Q: What surface does this nanobody cover on its target, a bacterial single-stranded DNA-binding protein?

Target: MAGSVNKVILIGHLGRDPETRTTGAGSRVVIFSLATSESWRDRDSGERRQRTEWHNVVVYNEPLGKIAEQYLRKGSLCYLEGQLATRSYTDKDGVERKVTEILLKAFRGELALLDRAERSAPDESDYGRESSRPAHDDRRMSMGDTPRAPTSQQIDDDIPF

Starting nanobody: EVQLVESGGGLVQPGGSLRLSCAASGFTISDFTMSWVRQAPGKGLEWIGVIRRDGSTIYNPSLKSLVTISRDNSKNTLYLQMNSLRAEDTATYYCARLPTVSGGESVEGLYIWGQGTTVTVSS

Modelled complex:
Amino acid sequence: MAGSVNKVILIGHLGRDPETRTTGAGSRVVIFSLATSESWRDRDSGERRQRTEWHNVVVYNEPLGKIAEQYLRKGSLCYLEGQLATRSYTDKDGVERKVTEILLKAFRGELALLDRAERSAPDESDYGRESSRPAHDDRRMSMGDTPRAPTSQQIDDDIPF
Amino acid sequence: EVQLVESGGGLVQPGGSLRLSCAASGFTISDFTMSWVRQAPGKGLEWIGVIRRDGSTIYNPSLKSLVTISRDNSKNTLYLQMNSLRAEDTATYYCARLPTVSGGESVEGLYIWGQGTTVTVSS
Repeated sequence: MAGSVNKVILIGHLGRDPETRTTGAGSRVVIFSLATSESWRDRDSGERRQRTEWHNVVVYNEPLGKIAEQYLRKGSLCYLEGQLATRSYTDKDGVERKVTEILLKAFRGELALLDRAERSAPDESDYGRESSRPAHDDRRMSMGDTPRAPTSQQIDDDIPF
Repeated sequence: EVQLVESGGGLVQPGGSLRLSCAASGFTISDFTMSWVRQAPGKGLEWIGVIRRDGSTIYNPSLKSLVTISRDNSKNTLYLQMNSLRAEDTATYYCARLPTVSGGESVEGLYIWGQGTTVTVSS
């Protein structure tokens, strides 16, 4: 069967630091949650409304996983391309569950940090310049109602990989 | 050596238009997702948009009616067209090559950013 397309493009903020896990097959994966938000004016009340959608991102692509581990943190703004996948698993109580994920597979996908991160050289003791990143999210002060940082994340630690 | 050099900034009046350029050397821009980002004085970074390897663009929704990203592959140059400029568009504008794994398992290394070009919107 030819003619299908499975591509997802997301730009959003991480809900917490990426985690590295080992799959049942022994492969390393990097996982994180990504928030995307939209806002609109409520037709009935006139109030500004906002909806945030949380996405489960799983990075099987090893080079991109290294980028995620090294550069992405809670609140980071990133761009990604991947594909949707829904899989079933049995939880600890024996209940079958489904999870929908955005996969960055080997040889496929893109992942990029949209924040300007200053990577210090290994010899950063030259004159004592502060090279650590601020904890606050000033770089997210856009013109919209977009939150400066996600307030929560929805990664379920019980999900097997 | 890989470089990105922005140009075209300067003083412009409110309501005006400006086209910024980003000349790339040491790599082919159509092999990477490229981006424009800006930083207003005293503010954090704000992404403007990306142009994907196939030439399609994705914009920050708050800016999408005001900006257009394009590229000229024969000149290895990325462009940002800005219209209807306002005082709040005063910023340093940067182009960036995003880290991209293209066709392989190799890491394409770090972000490459230009030094920026400053746009001041003032009457």

A: It covers a largely hydrophobic patch of target strands, including Y79 and the stretch from E110 to L113, with adjoining loops and a helix bearing L64, I67 and Y71. All structures and binding outcomes here are computed, not measured. Numbering is sequential along each chain, and mutations are always in the binder.

Q: The first step is I58D/T100R/E105L. In CDR2, I58 rests on target I9; in CDR3, T100 grazes target E110, and E105 grazes target P63 and F107. Is binding up, down, or flat?

A: Far down in the prediction, so the start remains the baseline. No reliable pose emerges, leaving no contacts to explain the loss or single out a mutation.

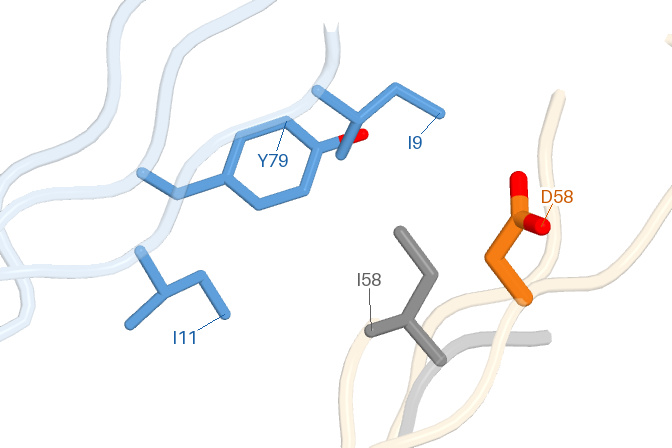
I58D beside target I9, I11 and Y79, with the old side chain gray, the new orange and the target's residues blue. Dashes in these pictures mark polar contacts in a single prediction; the description keeps to bonds found in a majority of the models.

Q: T100S alone trims the residue grazing target E110. Does this variant hold on more tightly?

A: Seemingly yes, as modelled, and it becomes the baseline. S100 still only brushes target E110, so the contacts don't explain why losing a methyl group helps.

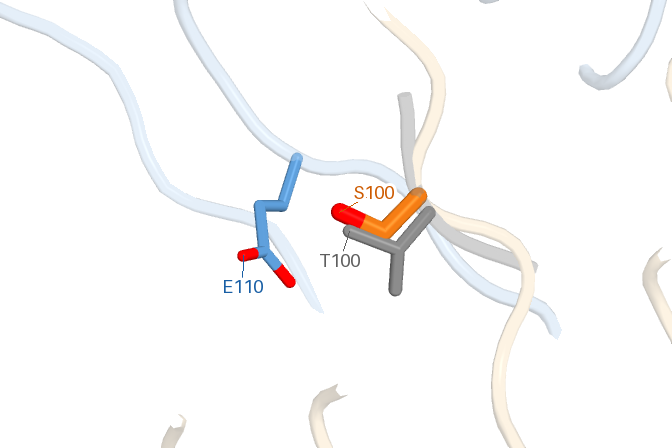
T100S beside target E110.

Q: In CDR1, T33 hydrogen-bonds to target E110, while P99 in CDR3 lies against target I67 and A112. Does T33F/P99L leave binding intact?

A: Yes, and predicted binding improves greatly, so both mutations join the baseline. In a shifted pose, F33 packs against target Y79, E110 and A112. L99 meets target Y71 and L113, bonding backbone to backbone with the latter. The ring probably fills out the hydrophobic patch, while leucine supplies a backbone NH that proline lacks. This step doesn't separate their contributions.

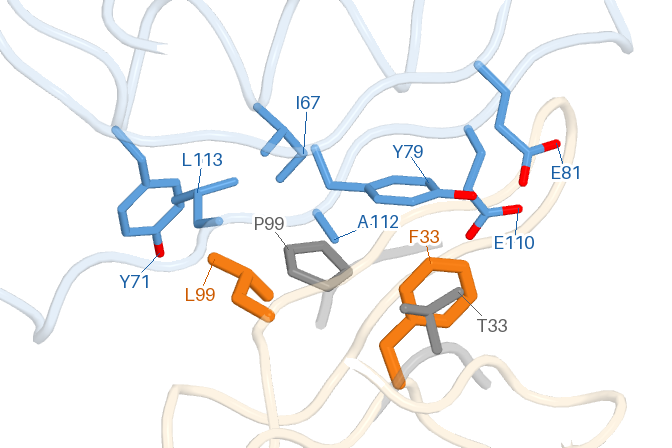
T33F/P99L among target I67, Y71, Y79, E110, A112 and L113.

Q: In CDR3, L98 touches target A112 and L114; Y111 touches target L113, D115 and R116 and hydrogen-bonds to D115's backbone. Give me a call on L98Y/Y111W: keep, cut, or indifferent?

A: Cut; computed binding worsens. Y98 adds target L113, but W111 moves to target Y71 and A117, and binder L99 loses its hold on that tyrosine. The larger rings may push CDR3 out of place.

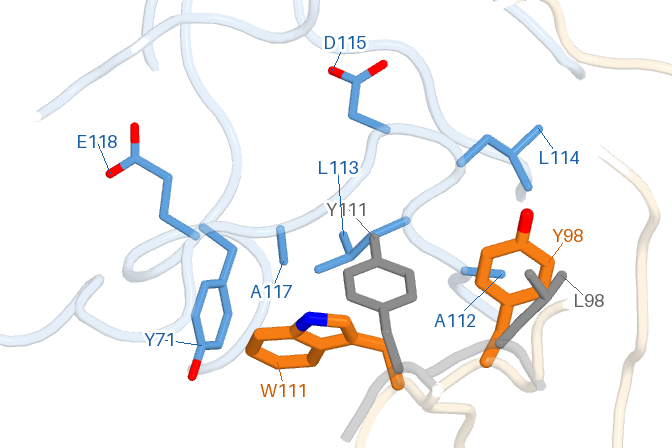
L98Y/Y111W with target Y71, A112, L113, L114, D115 and A117.

Q: S100 sits against target A112, and S102, also in CDR3, skims target L64, G109 and E110. Does S100G/S102F reduce affinity?

A: Yes, predicted affinity decreases, and the baseline stays. G100 gives up target A112, F102 finds no real packing, and binder R52 loses its hydrogen bond to target Y79. Glycine may loosen the loop while the ring offers nothing in return.

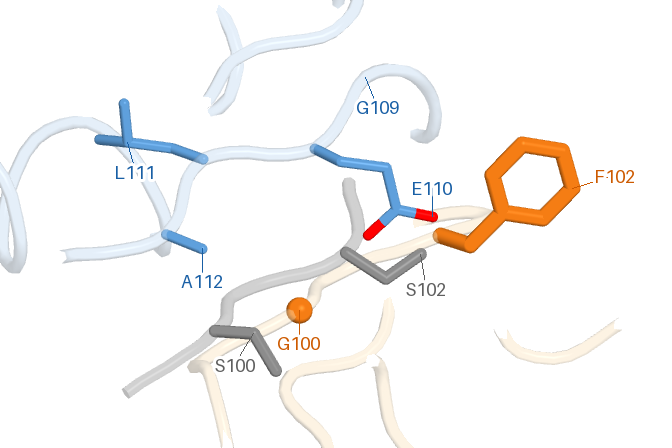
S100G/S102F along target G109, E110, L111 and A112.

Q: G103 in CDR3 shares a backbone hydrogen bond with target G109. Up, down, or flat after G103Q?

A: Down, by the prediction, so it is dropped. Q103 only brushes target F107 and G109, and the bond is gone. Having no side chain, glycine probably allows a close approach or backbone shape that glutamine cannot match.

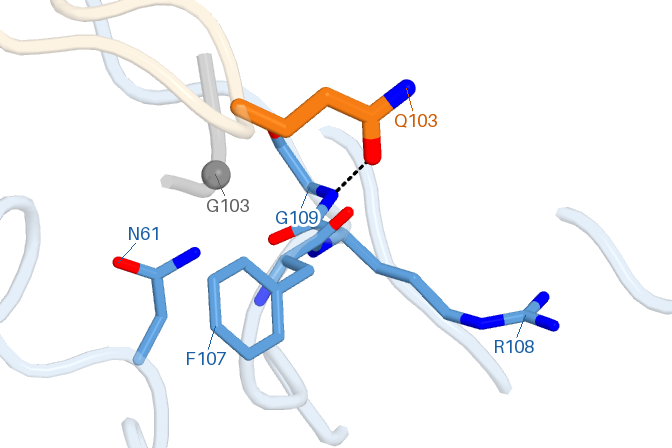
G103Q near target N61, F107, R108 and G109.

Q: L99P/S100T restores two starting residues, where L99 holds target Y71 and L113 and S100 touches target A112. Is the grip tighter?

A: Seemingly not; the modelled grip loosens greatly, and the baseline stands. P99 merely grazes target L111 and A112, and T100 target E110. Proline cannot donate the backbone hydrogen bond to target L113, a likely cause, though the earlier gain from serine is undone too.

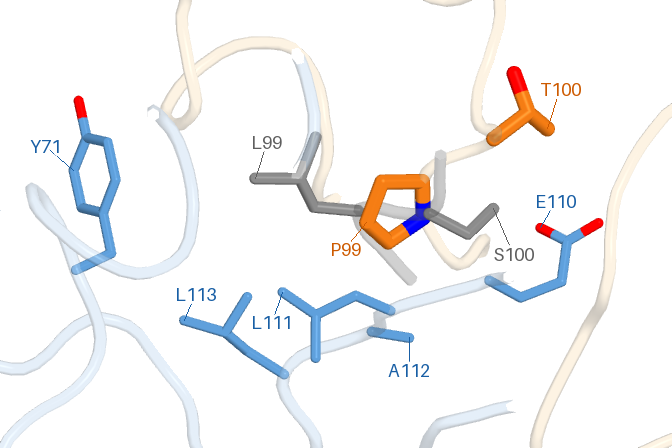
L99P/S100T with target Y71 and E110 through L113.

Q: Y111K replaces the ring lying on target L113, D115 and R116. Does it leave binding intact?

A: Yes, predicted binding is essentially untouched, though the baseline keeps tyrosine. K111 makes only glancing contacts there and loses the bond to target D115, suggesting that the tyrosine's contacts add little overall. Binder F33 also slips off target A112 without evident cost.

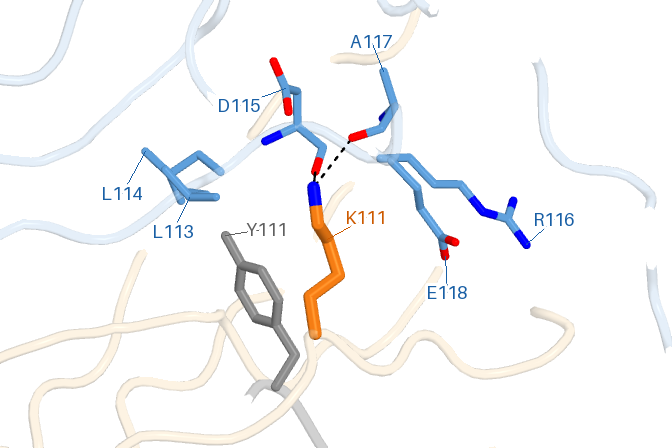
Y111K beside target L113 through E118.

Q: G103D puts an acid at the glycine bonded to target G109. Keep, cut, or indifferent?

A: Cut; binding is expected to worsen. D103 loses the bond and only skims target F107 and R108, forming no salt bridge with the arginine. As with glutamine, a side chain seems to disrupt the backbone fit.

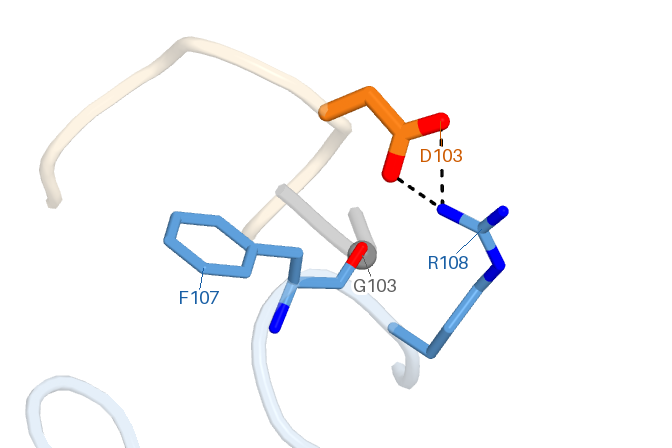
G103D near target F107 and R108, with the old binder laid onto the new pose.

Q: L99 pairs with target L113's backbone. Further along CDR3, V101 pairs with target L111's and touches target L64 and I67, while G104 grazes target F107. Does L99P/V101L/G104S reduce affinity?

A: Yes, computed affinity falls sharply, so none is kept. P99 rests on target A112, L101 meets target L64 and R108 through E110, and S104 has no lasting contact. Both backbone bonds vanish, and the new side-chain packing apparently cannot replace them.

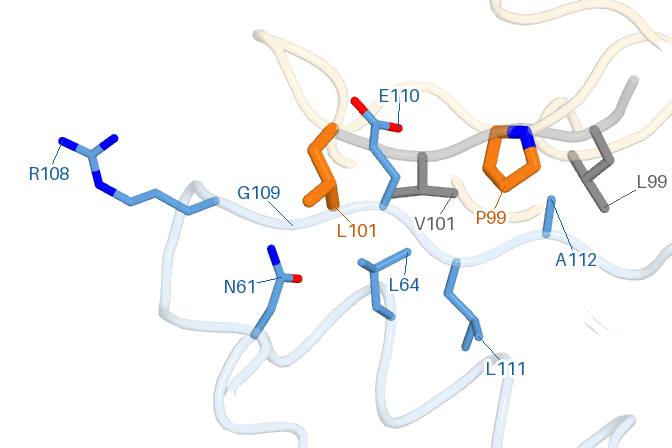
L99P/V101L among target N61, L64 and R108 through A112.

Q: I58 now touches target Y79, L99 target Y71 and L113, and Y111 target L113, D115 and R116. Up, down, or flat after I58D/L99N/Y111N?

A: Far down in the model, leaving the baseline unchanged. D58 and N99 hardly reach the target, although N111 hydrogen-bonds to target L113's backbone. Polar groups probably suit these hydrophobic sites poorly, but the blame cannot be divided.

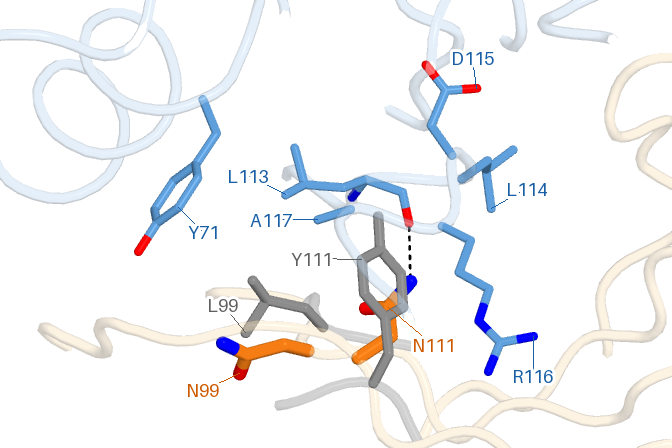
L99N/Y111N with target Y71 and L113 through A117.

Q: I58L/G103E/Y111F alters the residues touching target Y79, G109 and the D115 region, respectively. Does this variant hold on more tightly?

A: Seemingly not; its predicted grip is much looser, and it is discarded. L58 retains target Y79, and F111 lies on target L114 and D115 without a hydrogen bond. E103 loses the bond to target G109, making it a likely contributor, given the single mutations there.

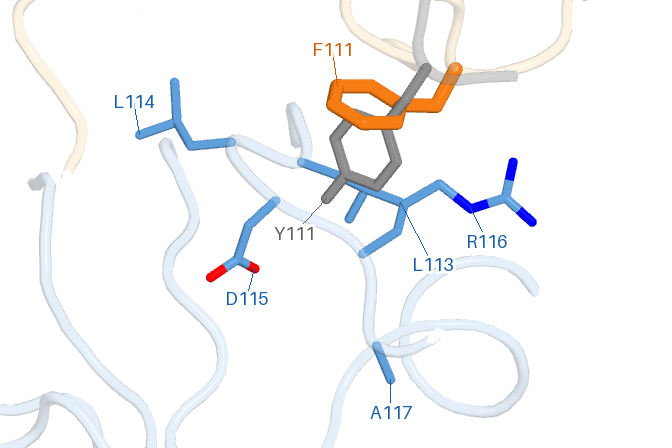
Y111F beside target L113 through A117.

Q: F33T removes the ring set against target Y79, E110 and A112. Is binding left intact?

A: No, modelled binding is badly impaired, so F33 stays. T33 regains its hydrogen bond to target E110, but the pose shifts and binder R52 loses target Y79. This isolates position 33, where aromatic packing appears worth much more than that polar bond.

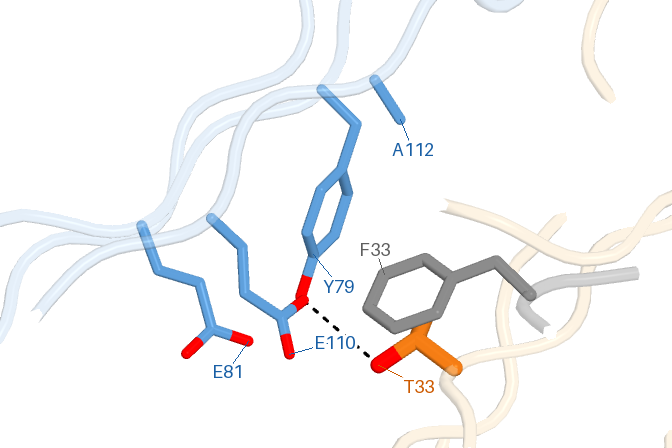
F33T among target Y79, E81, E110 and A112.

Q: R53 in CDR2 forms a salt bridge with target E110, L99 holds target Y71 and L113, and S102 skims target L64, G109 and E110. What is the call on R53Y/L99M/S102H?

A: Cut; predicted binding worsens. Y53 touches and hydrogen-bonds to target E110, which H102 only grazes. M99 lies on target I67 and Y71, without the backbone bond to target L113. Losing either that bond or the charge pairing could account for the drop.

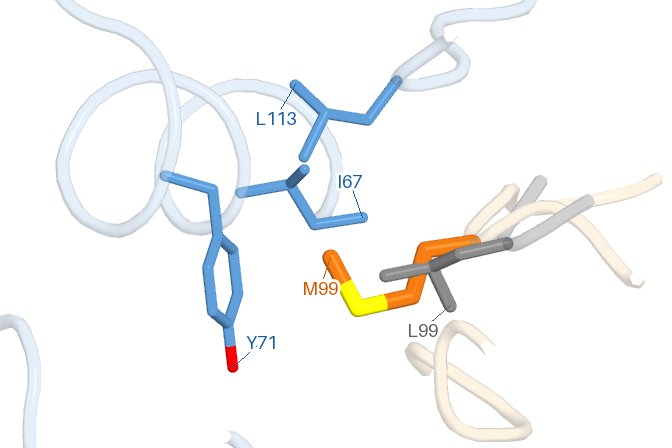
L99M with target I67, Y71 and L113.

Q: V101 touches target L64 and I67 and bonds to target L111, S106 in CDR3 has no stable contact, and Y111 lies on target L113, D115 and R116. Does V101A/S106G/Y111P reduce affinity?

A: No, computed affinity increases, and this becomes the baseline. A101 keeps the backbone bond to target L111 but sheds the helix contacts, while G106 and P111 have no consistent partner. The contacts at these positions don't explain the gain. Perhaps the loop adopts its bound shape more easily, but no one mutation can be credited.

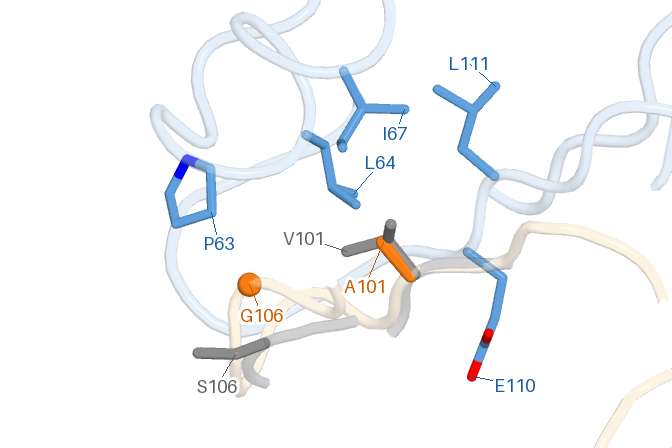
V101A/S106G with target P63, L64, I67, E110 and L111.

Q: V50 in CDR2 touches target L114, R53 pairs with target E110, and S100 rests on target A112. Up, down, or flat after V50F/R53N/S100V?

A: Far down, as computed, so the baseline holds. F50 adds target I11 and Y79, and V100 keeps target A112, but N53 loses touch with the target. The missing salt bridge may matter, as may crowding, since binder R52 and L98 each lose some packing.

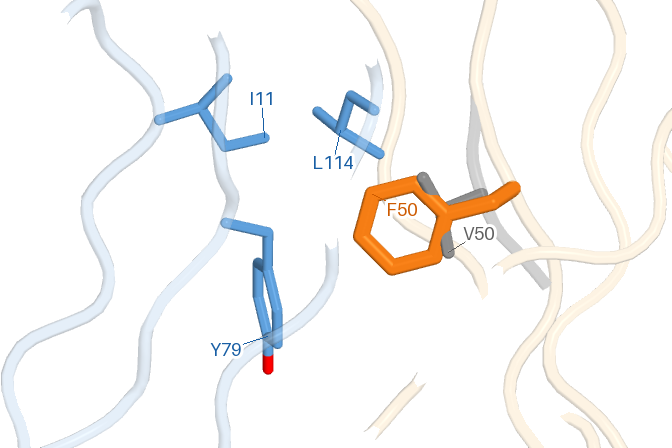
V50F with target I11, Y79 and L114, the old binder laid onto the new pose.

Q: G103's backbone now hydrogen-bonds to target N61 as well as G109. Does the G103L variant hold on more tightly?

A: Seemingly not; its predicted grip loosens, and glycine stays. L103 loses both bonds and just brushes target F107. Polar, acidic and hydrophobic replacements all fare worse, which suggests a need for glycine's small size or backbone freedom.

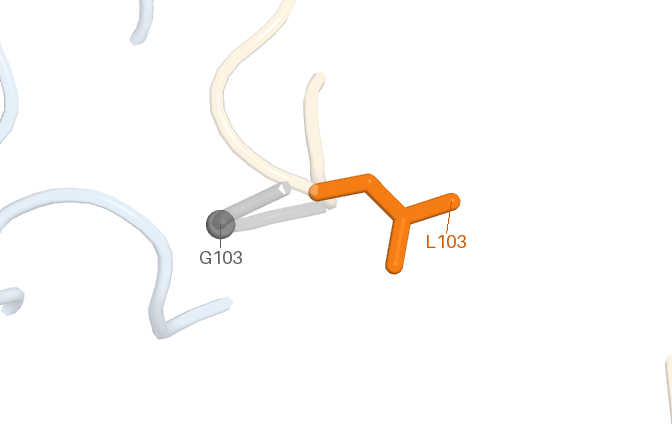
G103L, with the old binder laid onto the new pose and no target residue close enough to draw.

Q: Which design comes out best overall?

A: The one carrying T33F/P99L/T100S/V101A/S106G/Y111P, which is predicted to bind far better than the start and has a confidently modelled interface.

Its sequence: EVQLVESGGGLVQPGGSLRLSCAASGFTISDFFMSWVRQAPGKGLEWIGVIRRDGSTIYNPSLKSLVTISRDNSKNTLYLQMNSLRAEDTATYYCARLLSASGGEGVEGLPIWGQGTTVTVSS

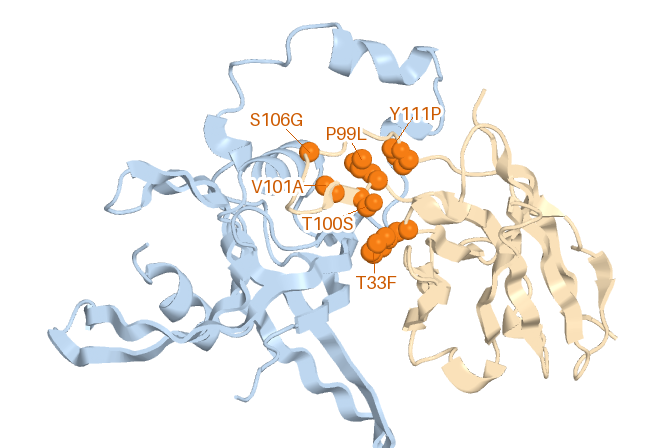
The whole final complex, target pale blue and binder pale orange, with side chains that differ from the start as orange spheres.

Q: What does this target want from a binder?

A: The predictions favor a CDR3 that pairs backbone to backbone with the target, joining binder L99, A101 and G103 to target L113, L111 and G109, respectively. They favor leucine at 99, which also reaches target Y71, serine at 100 and glycine at 103. Beside that loop, they strongly prefer phenylalanine to threonine at 33, against target Y79 and A112.

The best model also sets hydrophobic binder W47, V50 and L98 over target I11, L77, A112 and L114, with binder R52 bonded to target Y79 and binder R53 paired with target E110, though no step isolates these. Binder position 111 appears not to need an aromatic ring.

The predictions argue against proline at 99 and side chains at 103. Less certainly, since the mutations come in groups, they disfavor aspartate at 58, losing the charge at 53, and extra bulk at 50, 98 or 102.